User: What surface does this minibinder cover on its target, a predicted nucleic acid-binding PIN domain protein from Actinomycetes?

Target: MTYSVVLDTRVLYPAYLRDTLLRLAEAGLFRPLWSADILDELDRNLIRAGIPAQVVRRLVAEMRLAFEDAEVIGYQPLIPTVTCDEKDRHVLAAGVCVGANALVTFNAKDFPADSREPYDIELLTPDIFLLGCWMRHPELSFERCASKLTATSAIPEPYRD

Starting binder: DIIEEIERLFERYKEARKKGNEDEAFKIETRIGDKAFDLFENADSEEDFKKAKELLRLMESFALELEDEDDDDDDFFSLFTIIVFFFLIFLSAR

Model: The binder's second and fourth helices cover a largely hydrophobic patch around the target's Tyr13, Tyr16, Phe106, Trp134 and Phe142, with charged residues alongside. All structures and outcomes here are computed; no binder has been made or tested.

User: The binder's Thr30 touches target Tyr13, Pro14 and Pro158, and its Asp75 touches target Phe106. Are Thr30→Trp and Asp75→Leu likely to reinforce the interaction?

Model: No, they are predicted to undermine it severely. No reliable binding pose emerges. Tryptophan may be too bulky here, but either edit could be responsible.

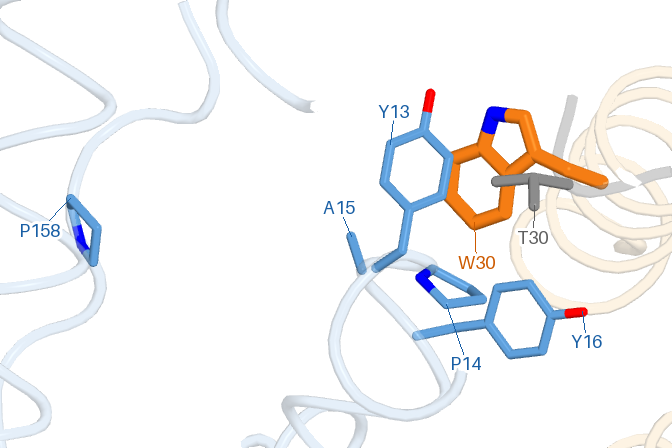
Thr30→Trp near target Tyr13, Pro14 and Pro158, with the old side chain gray, the new orange and target residues blue. The close-ups each come from a single predicted structure, whose polar contacts are dashed; the text counts only contacts that most of the models share.

User: Binder Phe26 rests against target Arg10, Tyr13, Pro14 and Phe106, and binder Ser92 against target Phe142. With Phe26→Leu and Ser92→Trp, would binding suffer?

Model: Yes, predicted binding suffers greatly. The binder's placement becomes uncertain, so contacts cannot explain why.

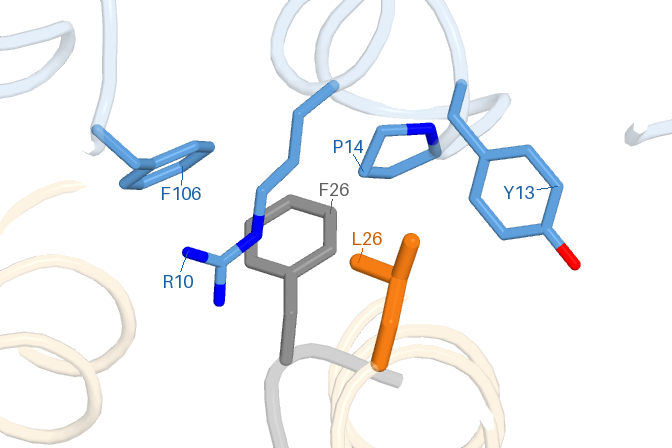
Phe26→Leu beside target Arg10, Tyr13, Pro14 and Phe106.

User: Does Phe26→Leu alone, at that same patch, bind more tightly than the start?

Model: No, it is expected to bind less tightly, again without a dependable pose. Leucine probably cannot replace the ring's broad packing face. The milder loss suggests Trp92 adds harm in the previous trial.

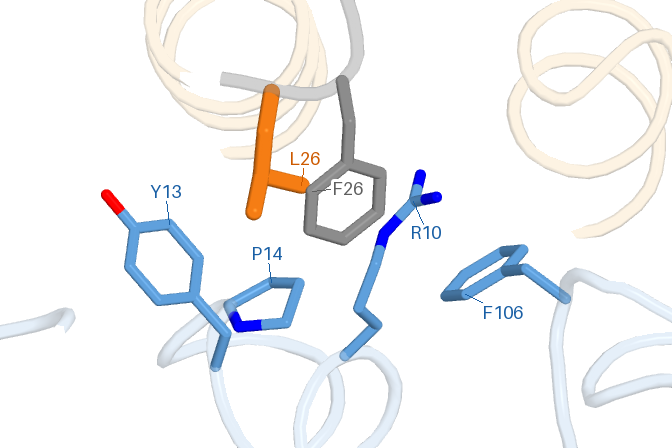
Phe26→Leu among target Arg10, Tyr13, Pro14 and Phe106.

User: How would Phe26→Ile change engagement, together with Asp73→Asn in a binder loop, where the aspartate forms a salt bridge with target Lys109?

Model: Modelled engagement weakens. In a shifted pose, Ile26 reaches only target Arg10 and Tyr13, and neutral Asn73 loses the bridge. Both losses may matter.

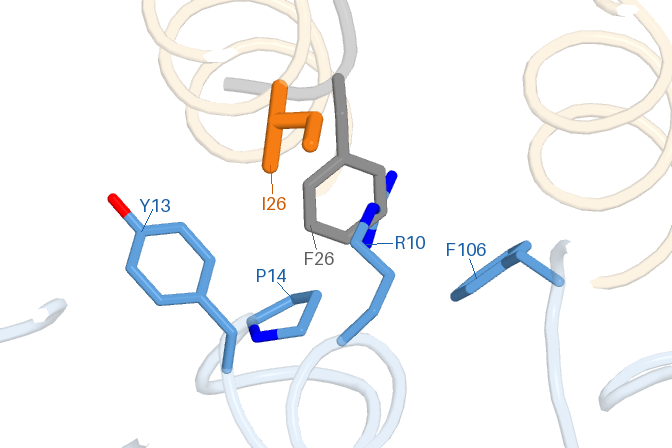
Phe26→Ile beside target Arg10, Tyr13, Pro14 and Phe106.

User: Binder Asp34 hydrogen-bonds to the target backbone at Ala15 and Tyr16, and binder Glu41 touches target Leu149. Do Asp34→Asn and Glu41→Leu give better affinity?

Model: No, predicted affinity is about equal. Both replacements keep those contacts, suggesting neither charge is essential in this pose. The start remains the best design so far.

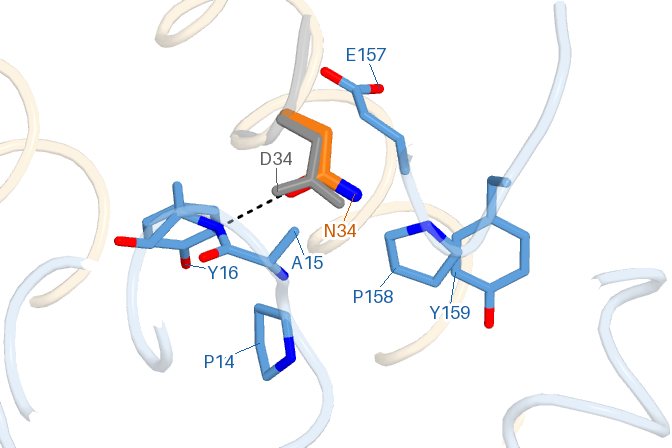
Asp34→Asn near target Ala15, Tyr16 and Glu157.

User: Binder Phe37 meets target Tyr16, while binder Ile89 meets target Phe142, Cys145, Ala146 and Leu149. Would Phe37→Thr with Ile89→Leu be worth keeping?

Model: No, computed binding declines. The binder shifts, with Thr37 still on target Tyr16 and Leu89 moving to target Leu24. The lost ring or the relocated packing could be the cause.

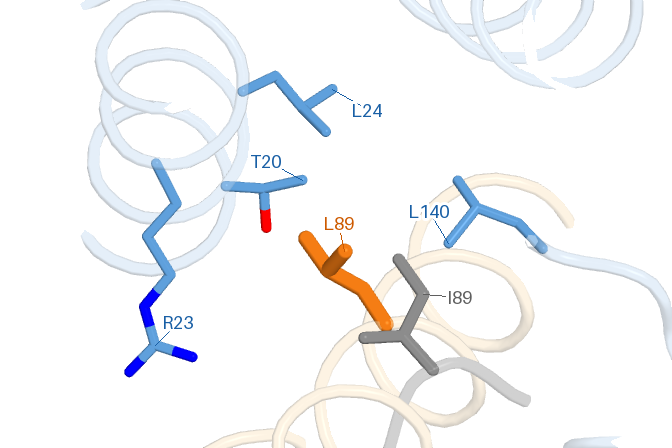
Ile89→Leu near target Thr20, Arg23 and Leu24, with the old binder overlaid on the new pose.

User: Is Phe37→Tyr, at that same contact with target Tyr16, likely to reinforce the interaction?

Model: Yes, it is predicted to, and it is carried forward. The pose adjusts, and Tyr37 keeps target Tyr16 while hydrogen-bonding to target Asp19. Its hydroxyl probably adds a polar anchor without sacrificing aromatic packing.

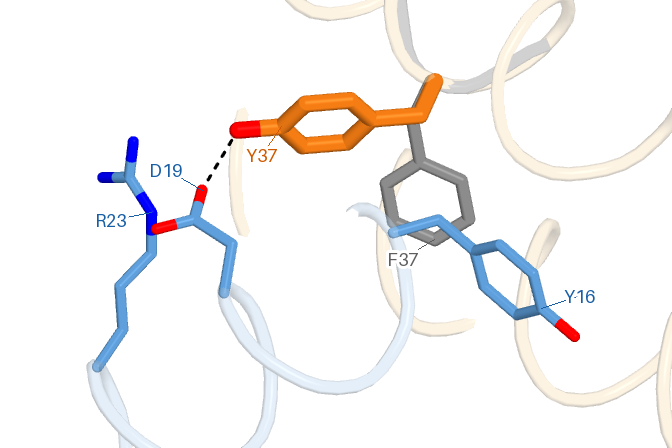
Phe37→Tyr near target Tyr16, Asp19 and Arg23, with the old binder overlaid on the new pose.

User: Would binding suffer from reversing that with Tyr37→Phe and adding Leu88→Ile, where the leucine touches target Cys145?

Model: Yes, modelled binding suffers. The pose shifts, Phe37 lacks the bond to target Asp19, and Ile88 only grazes target Trp134. This fits a useful hydroxyl, though Ile88 may contribute.

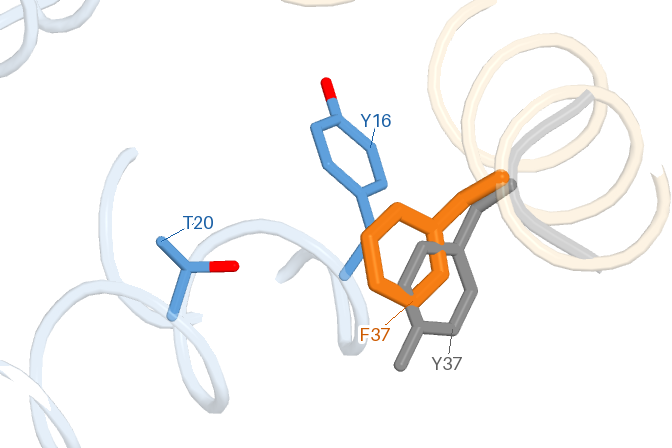
Tyr37→Phe near target Tyr16 and Thr20, with the old binder overlaid on the new pose.

User: Binder Phe85 nestles among target Thr20, Leu24, Leu130 and Trp134. Does Phe85→Tyr, with Tyr37→Asn opposite target Tyr16 and Asp19, bind more tightly than the best design so far?

Model: No, less tightly in the predictions. The binder moves, leaving Tyr85 only target Thr20 and Asn37 only target Tyr16. Asparagine may be too short, and a hydroxyl may suit the greasy pocket poorly.

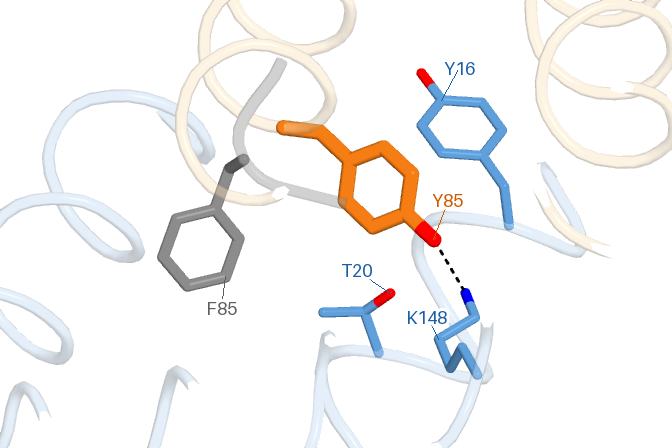
Phe85→Tyr near target Tyr16, Thr20 and Lys148, with the old binder overlaid on the new pose.

User: Ser78, in the binder's fourth helix, hydrogen-bonds to target Asp127. How would Ser78→Arg change engagement?

Model: It greatly strengthens predicted engagement and is kept alongside Tyr37. In a shifted pose, Arg78 forms a salt bridge with target Asp127 and lies against target Phe106 and Thr125. Complementary charge and longer reach probably both help.

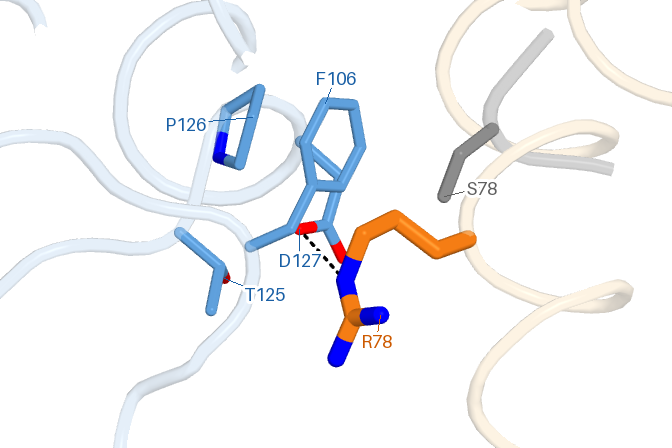
Ser78→Arg beside target Phe106, Thr125 and Asp127.

User: Binder Asp34 still bonds to the target backbone at Ala15 and Tyr16. Does Asp34→Asn alone give better affinity?

Model: No, computed affinity is about equal, so Asp34 stays. Asparagine keeps the bond to target Tyr16, which may suffice.

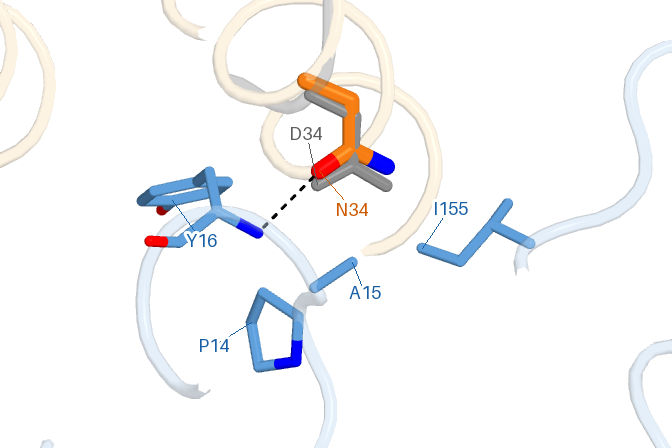
Asp34→Asn beside target Pro14, Ala15 and Tyr16.

User: Binder Leu79 just brushes target Tyr16. Would Leu79→Ile be worth keeping?

Model: No, predicted binding declines. The binder sits differently, with Ile79 against target Phe106, Pro126 and Asp127. Branching close to the backbone may disturb how the helix settles.

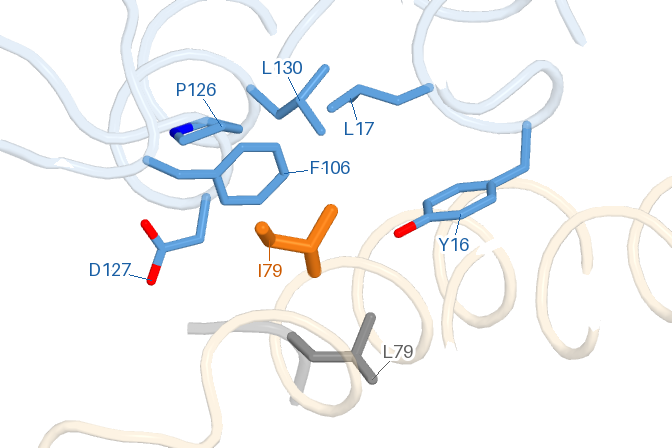
Leu79→Ile near target Tyr16, Phe106, Pro126 and Asp127.

User: Binder Glu5 has no stable target contact, while binder Ile89 now touches target Trp134, Leu140, Ser141 and Phe142. Are Glu5→Lys and Ile89→Met likely to reinforce the interaction?

Model: Yes, reinforcement is predicted, and both join the best design so far. Met89 retains target Leu140 and Phe142, including a backbone hydrogen bond to the latter, while binder Ile82 and Phe85 gain target Leu17 and Leu24, respectively. Flexible methionine may seat the helix better, but neither edit is isolated.

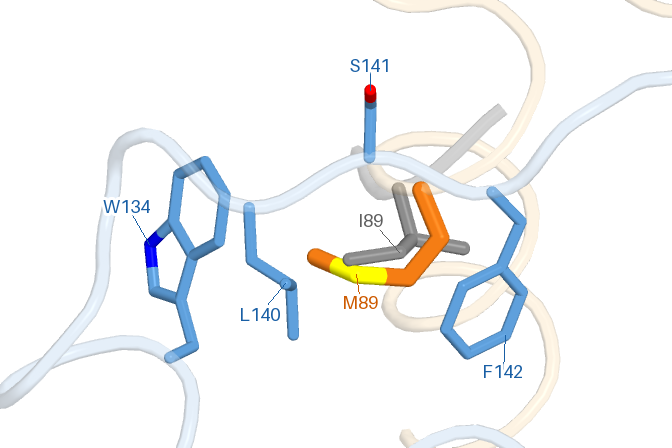
Ile89→Met near target Trp134, Leu140 and Phe142.

User: Binder Glu41 now forms a salt bridge with target Arg23, near Asp19, and bonds to the target backbone at Cys145 and Ala146. With Glu41→Leu, would binding suffer?

Model: Yes, modelled binding suffers badly. Leu41 merely skims target Asp19 and Arg23. The earlier tolerance of this edit probably reflects a pose where glutamate only supplies packing; here it has polar partners that leucine cannot satisfy.

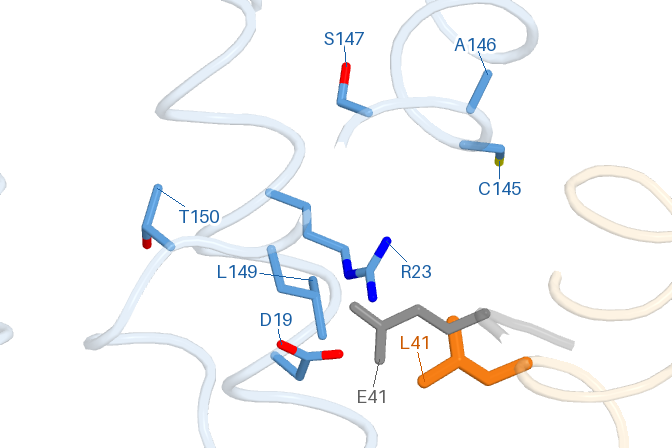
Glu41→Leu near target Asp19, Arg23, Cys145 and Ala146.

User: Binder Phe90 lies against target Arg23, Phe142, Glu143 and Arg144. Does the Phe90→Lys variant bind more tightly?

Model: No, it is expected to bind less tightly. Lys90 makes no lasting contact, plausibly because it lacks the ring and is repelled by the arginines.

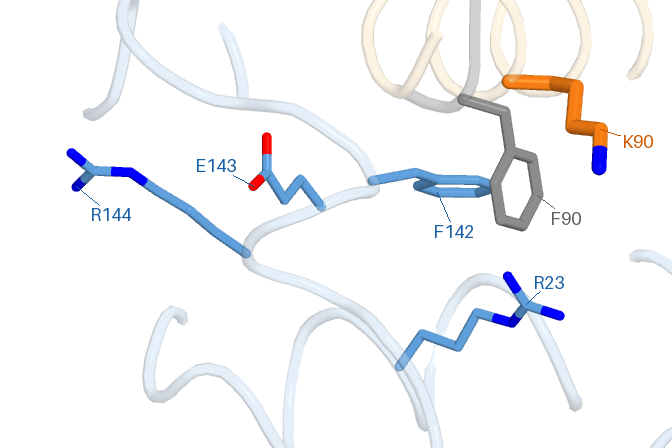
Phe90→Lys beside target Arg23, Phe142, Glu143 and Arg144.

User: Binder Thr30 touches target Tyr13 and Pro14, and binder Leu79 touches target Tyr16. How would Thr30→Tyr with Leu79→Ser change engagement?

Model: Predicted engagement weakens sharply, with no trustworthy pose. As with tryptophan, a large ring may crowd position 30, but losing leucine's packing could also be responsible.

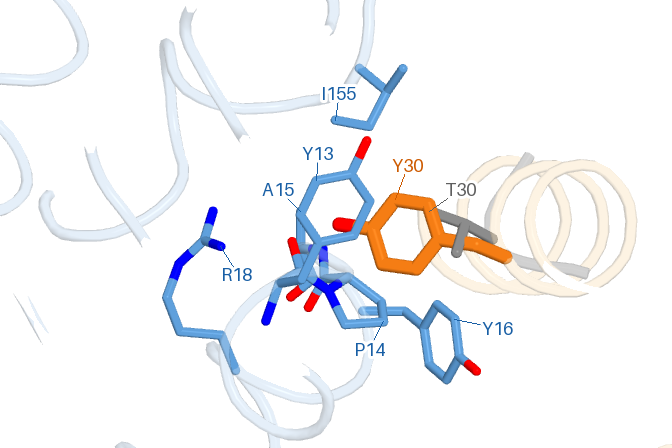
Thr30→Tyr near target Tyr13, Pro14 and Tyr16, with the variant overlaid on the earlier design's pose.

User: Lys5, in the binder's first helix, has no steady target partner. Does Lys5→Asn give better affinity?

Model: No, predicted affinity is about equal, so Lys5 stays. Asn5 also lacks a partner. This hints that Met89 drives the earlier gain, although removing Glu5 could matter too.

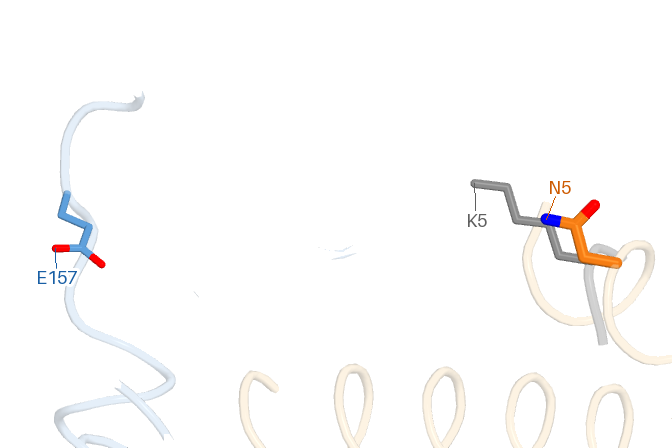
Lys5→Asn shown with target Glu157.

User: Would Phe90→Thr be worth keeping, replacing the ring against target Arg23 and the Phe142 to Arg144 loop?

Model: No, computed binding declines. Thr90 touches only target Arg144 and, as with lysine, binder Tyr37 loses a hydrogen bond to target Arg23. The ring probably supports neighboring contacts as well as its own.

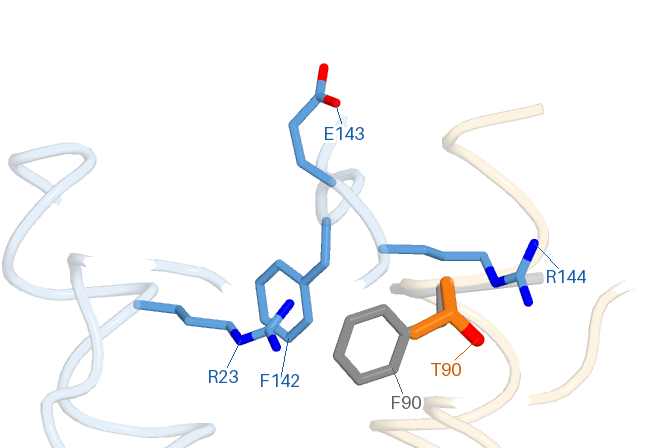
Phe90→Thr beside target Arg23, Phe142, Glu143 and Arg144.

User: Which design is best overall, and what does this target want?

Model: The best carries Glu5→Lys, Phe37→Tyr, Ser78→Arg and Ile89→Met. It has a confidently modelled interface and far better predicted binding than the start.

Final binder: DIIEKIERLFERYKEARKKGNEDEAFKIETRIGDKAYDLFENADSEEDFKKAKELLRLMESFALELEDEDDDDDDFFRLFTIIVFFFLMFLSAR

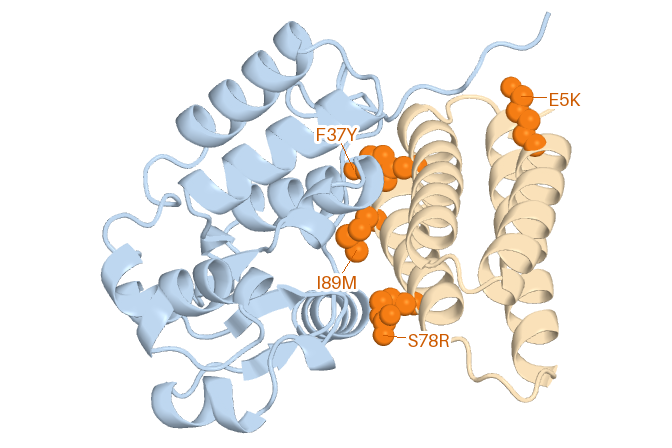
The final complex, with the target pale blue, the binder pale orange and side chains differing from the start as orange spheres.

On the binder's second helix, the predictions favor phenylalanine at 26 against target Tyr13 and Phe106, tyrosine at 37 joining target Tyr16, Asp19 and Arg23, and glutamate at 41 once it can reach target Arg23. Position 34 accepts aspartate or asparagine for bonding to the target backbone.

On the fourth helix, they favor arginine at 78 opposite target Asp127, leucine at 79 against target Tyr16, and phenylalanine at 90 beside the target's Phe142 loop. Hydrophobic Phe85 and Met89 also appear suitable, though that evidence comes from paired edits.

They disfavor removing the rings at binder positions 26 and 90, placing isoleucine at 79 and, less certainly, adding bulk at 30. Because a residue's partners change as the pose moves, an edit tolerated in one design needs checking again in the next.